Biochemist: A lysine on one of the target's helices stands out: the starting nanobody meets it with packing, a backbone hydrogen bond and a salt bridge. The target is the omega subunit of DNA-directed RNA polymerase from Fusobacteriia.

Target: MKTKVTYDELLEKIPNKYKLAMTLGKRYGQLVAGETPLIKARKKETKAEIASREVLEGKVELVRVTTEG

Starting nanobody: QVQLVESGGGPVEAGGSLRLSCAASGRTFSIQVMAWFRQAPGKEREFLSVLVPAIGLISIADSVKGRFTMSRDPAKITVYLQMNGLKPEDTAVYYCAAFSMRRIPGTSEHEFYLDWGQGTQVTVSS

Structural biologist: That is the target's Lys17, with each chain numbered sequentially. All structures and binding changes here are computed predictions, not measurements.

Biochemist: Binder Ile55 in CDR2 touches target Leu24 and Ala48. In CDR3, Phe99 touches Met22 and Lys26, and Leu114 grazes Tyr18, Met22 and Glu68. Does I55F/F99N/L114G weaken predicted binding?

Structural biologist: Yes, it is weaker. No reliable pose emerges, so contacts cannot explain why.

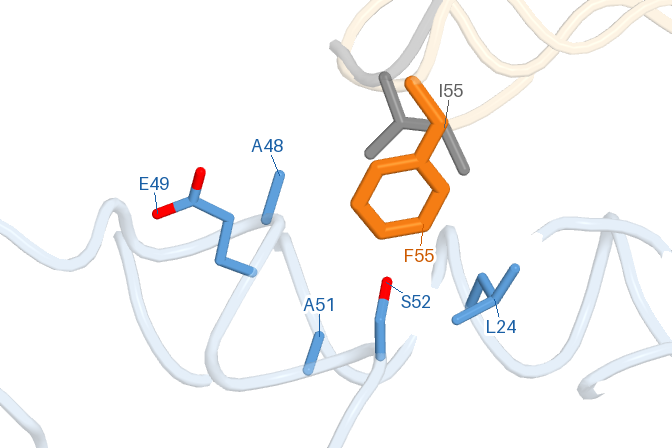
I55F near target Leu24 and Ala48, with the old side chain gray, the new one orange and target residues blue. Dashes in these pictures mark polar contacts in a single prediction; only those that persist from model to model count as bonds in the text.

Biochemist: Val50 and Val52 in CDR2 both rest on target Ala21. Does V50F/V52F give the target a stronger predicted partner?

Structural biologist: No, a far weaker one, without a dependable pose. Two rings may not fit where valines already reach a small alanine.

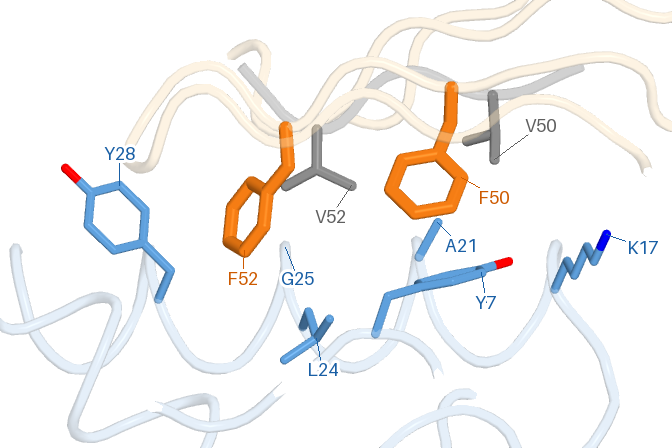
V50F/V52F near target Ala21 and Leu24.

Biochemist: Would I55F/F99N alone, replacing those same contacts with target Leu24, Ala48, Met22 and Lys26, be expected to raise or lower binding?

Structural biologist: Raise it greatly, so this becomes the parent sequence. Phe55 adds target Tyr28, as does binder Gln32, while Asn99 makes no lasting contact. Fuller hydrophobic packing may help, though neither edit is isolated. Only L114G separates this from the first trial, so that glycine appears costly in this background.

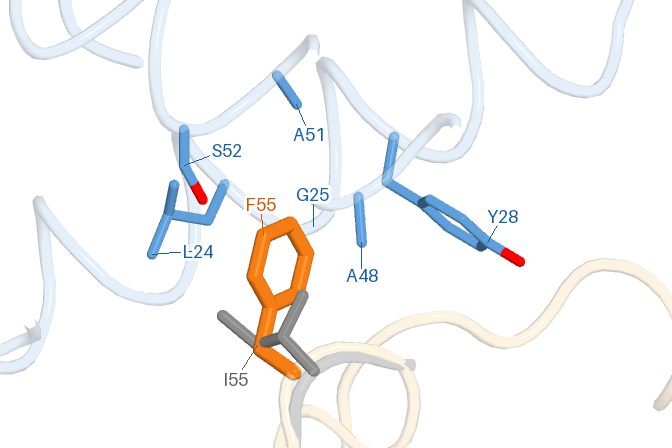
I55F near target Leu24, Tyr28 and Ala48.

Biochemist: Phe55 covers target Leu24, Tyr28 and Ala48. In CDR3, Phe112 lies on Met22, Gly25 and Lys26, while Leu114 touches Met22 and Val65 and pairs backbones with Thr66 and Glu68. Is F55M/F112K/L114D a predicted downgrade?

Structural biologist: Yes, a downgrade. Met55 keeps all three partners, but Lys112 sits near target Lys26 and Asp114 only brushes Met22. Charge repulsion and lost packing are plausible causes.

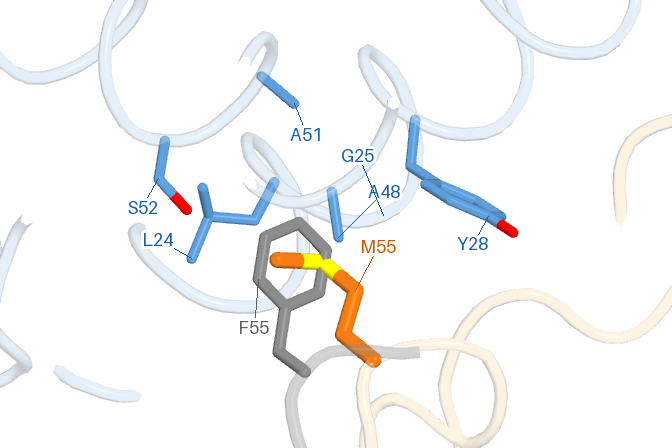
F55M near target Leu24, Tyr28 and Ala48.

Biochemist: Val52 meets target Ala21, and Phe112 the Met22–Lys26 stretch. Does V52F/F112H make a weaker binder in the model?

Structural biologist: Yes, far weaker, with no trustworthy pose. Both trials containing Phe52 end this way, which suggests crowding, although each includes another edit.

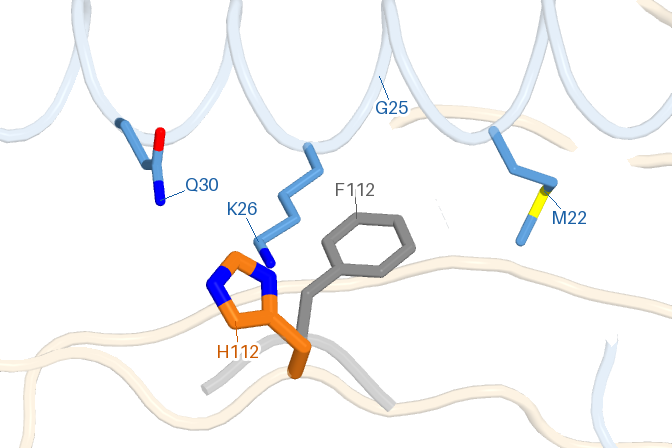
F112H near target Met22, Gly25 and Lys26.

Biochemist: In CDR3, Arg102 forms a salt bridge with target Glu68, and Glu109 grazes Glu35. Is R102P/E109P predicted to be a stronger partner?

Structural biologist: No, a much weaker one. The bridge disappears, and binder Met101 leaves target Gly29 and Gln30. Pro109 gains backbone hydrogen bonds to Lys26 and Gln30, and its neighbours pair with the target's tail, but the prolines probably force an unfavorable loop shape.

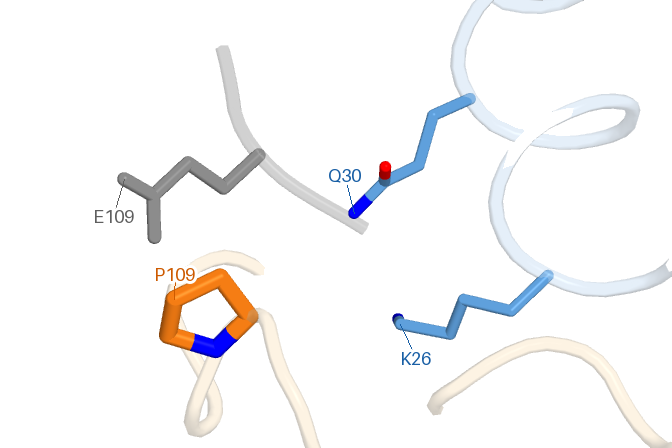
E109P near target Lys26 and Gln30, with the old binder laid onto the new pose.

Biochemist: Phe55 sits among target Leu24, Tyr28 and Ala48, and Tyr113 in CDR3 leans on Thr66 and Glu68. Should F55M/Y113R raise or lower predicted binding?

Structural biologist: Lower it, most likely. Met55 and binder Gln32 both lose target Tyr28, and Arg113 finds no stable partner. Thinner coverage of that tyrosine may matter.

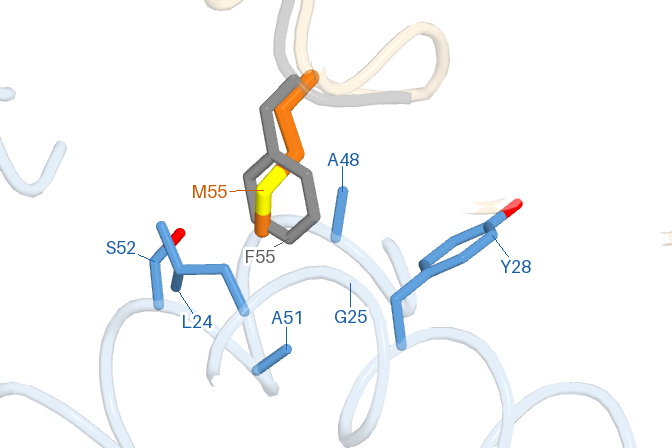
F55M near target Leu24, Tyr28 and Ala48.

Biochemist: Ser59 in CDR2 hydrogen-bonds to target Tyr7 and touches Lys17, Val52 meets Ala21, and Tyr113 meets Thr66 and Glu68. Does V52I/S59T/Y113N count as a predicted downgrade?

Structural biologist: Yes, a large one. Ile52 additionally reaches target Leu24, but Asn113 loses contact, and Thr59 touches Tyr7 and Lys17 without the hydrogen bond. Its extra methyl may misalign the hydroxyl.

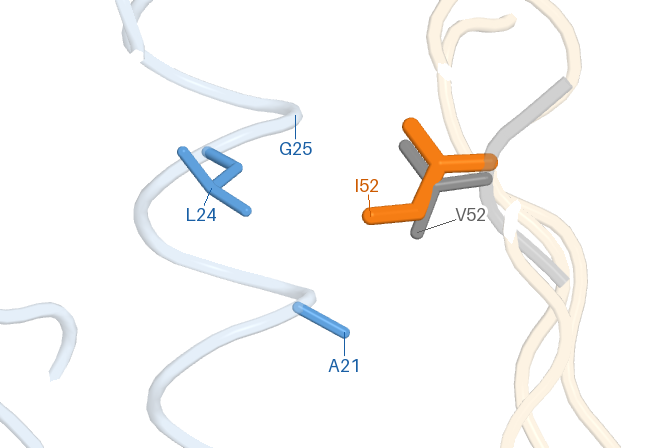
V52I near target Ala21, Leu24 and Gly25.

Biochemist: Phe55 and Phe112 lie against the target's Leu24 and Met22 patches, respectively, and Glu109 skims Glu35. Does F55Y/E109S/F112Y weaken modelled binding?

Structural biologist: Yes, it is weaker. Tyr55 hydrogen-bonds to target Ser52 and the Ala48 backbone but loses Tyr28. Tyr112 bonds to Gln30 but loses Met22 and Gly25, and Ser109 has no steady partner. The polar bonds apparently do not repay the lost packing.

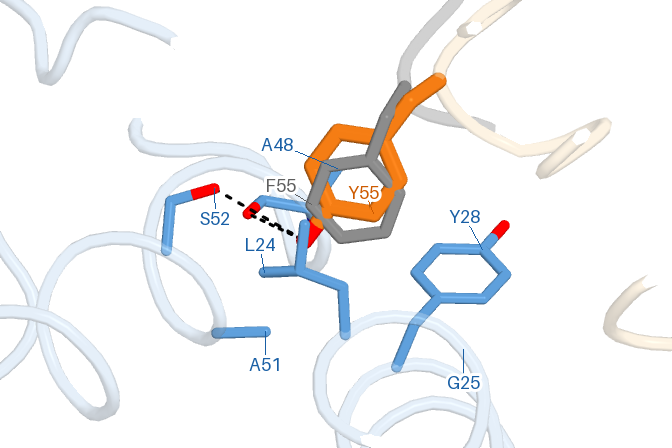
F55Y near target Tyr28, Ala48 and Ser52.

Biochemist: Again, Phe55 contacts target Leu24, Tyr28 and Ala48, Glu109 skims Glu35, and Tyr113 meets Thr66 and Glu68. Does F55L/E109R/Y113V give a stronger predicted partner?

Structural biologist: Yes, a stronger one, and the new parent sequence. Leu55 keeps all three contacts, while Arg109 and Val113 hold none. Binder Phe47, Val50 and Asn99 pick up target Lys17, Tyr18 and Met22, respectively. The binder may settle better, but weaker variants gain some of these contacts too, so the cause is uncertain.

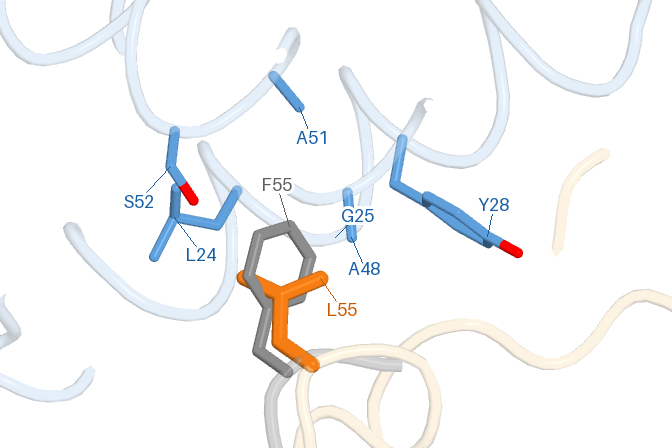
F55L near target Leu24, Tyr28 and Ala48.

Biochemist: Leu55 now holds those three target residues, and Ser59 bonds to Tyr7 beside Lys17. Would L55F/S59H be expected to raise or lower binding?

Structural biologist: Lower it, most likely. Phe55 keeps the same partners, but His59 touches Tyr7 and Lys17 without hydrogen bonding. Binder Phe47 and Ile60 also lose target Lys17, suggesting that histidine crowds this corner.

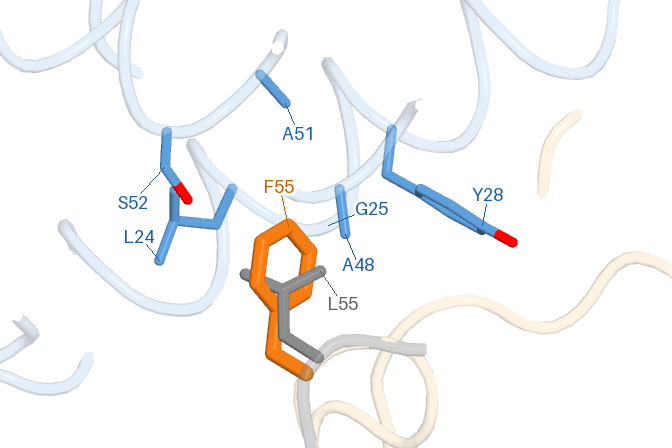
L55F near target Leu24, Tyr28 and Ala48.

Biochemist: Met101 in CDR3 covers target Gly29 and Gln30, and Leu55 covers Leu24, Tyr28 and Ala48. Is L55M/M101D a downgrade in the predictions?

Structural biologist: Yes, a steep one. Met55 misses target Tyr28, Asp101 disengages, and binder His110 loses target Ala33. A short, charged side chain probably cannot replace methionine over the exposed helix surface at a glycine.

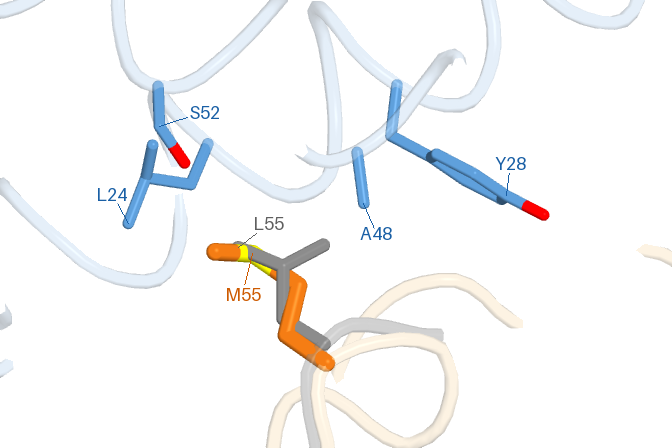
L55M near target Leu24, Tyr28 and Ala48.

Biochemist: Leu55 has its usual partners, while Arg109 and Leu114 have no consistent target contact. Does L55F/R109E/L114G weaken predicted binding?

Structural biologist: No, it is about unchanged, and the parent sequence stays. Phe55 meets the same three target residues, and Glu109 and Gly114 remain unengaged. Glycine may be tolerated now because Leu114 has already left the interface. The result also points toward S59H as the liability in L55F/S59H.

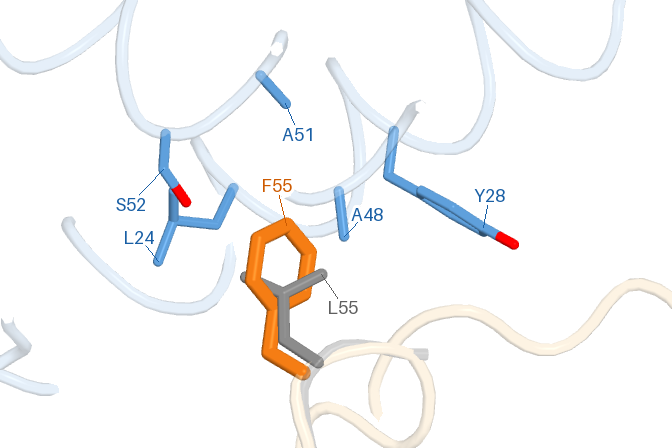
L55F near target Leu24, Tyr28 and Ala48.

Biochemist: Ala54 in CDR2 touches target Tyr28, Ser59 bonds to Tyr7, and Phe112 spans Met22, Gly25 and Lys26. Is A54L/S59N/F112L a stronger partner in the model?

Structural biologist: No, a far weaker one. Three contacting residues change together and no credible pose results, so the cause is unresolved.

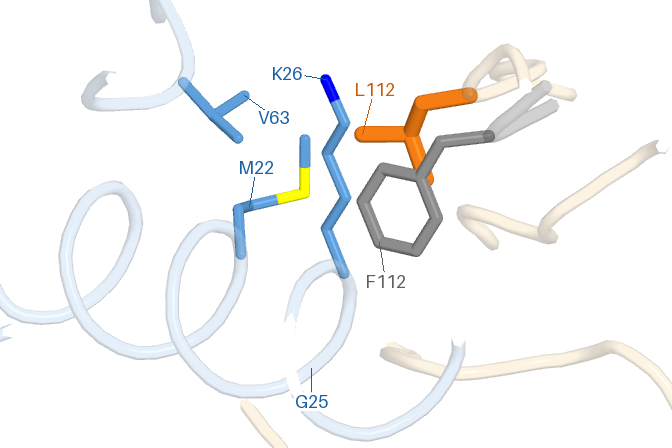
F112L near target Met22, Gly25 and Lys26.

Biochemist: Val33 in CDR1 touches target Met22, Ala54 touches Tyr28, and His110 in CDR3 touches Ala33. Would V33T/A54I/H110K raise or lower expected binding?

Structural biologist: Lower it sharply. Thr33 and Lys110 only brush the target. Ile54 keeps Tyr28, but neighbouring Leu55 loses target Tyr28 and Ala48, perhaps displaced by the added bulk.

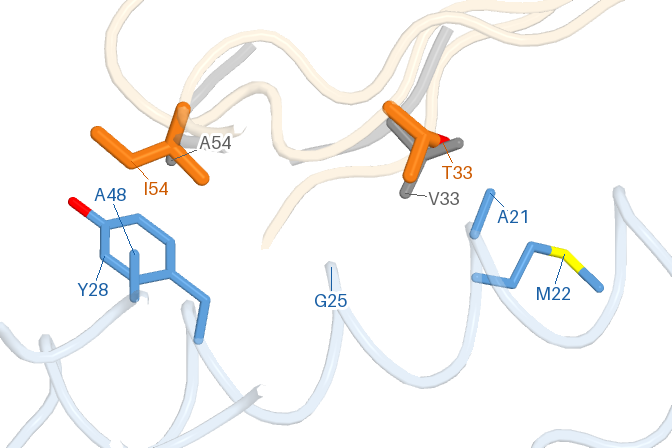
V33T/A54I near target Met22, Tyr28 and Ala48.

Biochemist: Phe112 rests on target Met22, Gly25 and Lys26, and Leu114 is unengaged. Should F112L/L114M be considered a predicted downgrade?

Structural biologist: Yes, a large one. Met114 reaches target Tyr18, but Leu112 loses Gly25, and binder Gln32 loses target Tyr28 and Gly29. A flat ring probably covers the glycine better than branched leucine does.

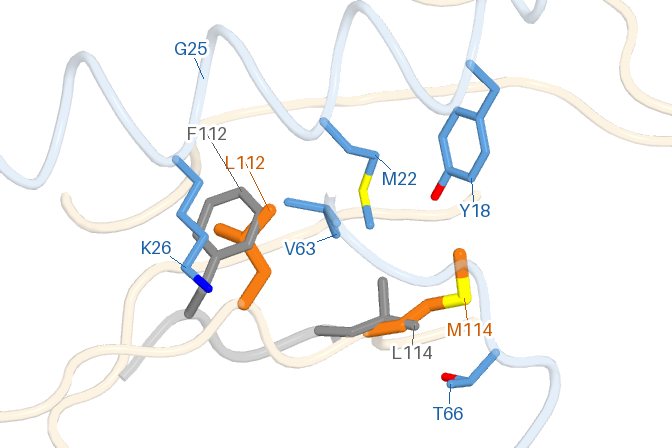
F112L/L114M near target Tyr18, Met22, Gly25 and Lys26.

Biochemist: Which design is best overall?

Structural biologist: The one carrying I55L/F99N/E109R/Y113V. It has a confidently modelled interface and is predicted to bind far better than the start.

Final nanobody: QVQLVESGGGPVEAGGSLRLSCAASGRTFSIQVMAWFRQAPGKEREFLSVLVPALGLISIADSVKGRFTMSRDPAKITVYLQMNGLKPEDTAVYYCAANSMRRIPGTSRHEFVLDWGQGTQVTVSS

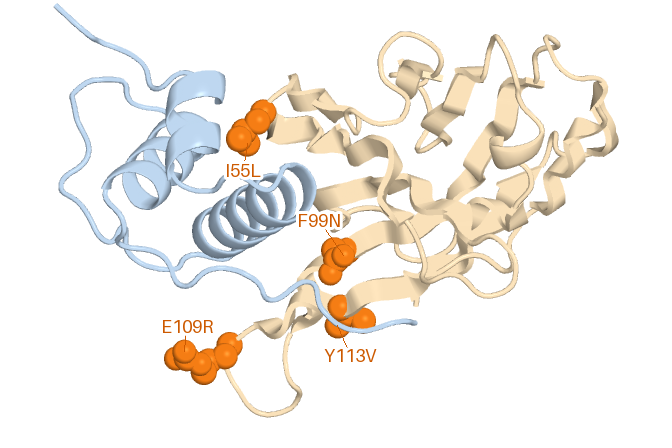
The final complex, with the target pale blue, the binder pale orange and side chains that differ from the start as orange spheres.

Biochemist: What does this target want from a binder?

Structural biologist: The predictions favor close, largely hydrophobic coverage of its helix from Lys17 to Ala33, though grouped edits make individual preferences tentative. On the binder, they favor leucine or phenylalanine at 55 against target Leu24, Tyr28 and Ala48, with Ala54 beside it and compact valines at 33, 50 and 52 over Ala21 and Met22. Phe112 and Met101 cover the target's Gly25 and Gly29, helped by Gln32, while Asn99 touches Met22 and His110 touches Ala33.

At the other end, binder Ser59 hydrogen-bonds to target Tyr7, Asp62 and the Ile60 backbone hold Lys17, and framework Phe37 and Phe47 meet Tyr18.

The predictions argue against extra bulk at binder positions 50, 52, 54 and 59, charge at 101 or 112, prolines at 102 and 109 together, and trading helix packing for new hydrogen bonds.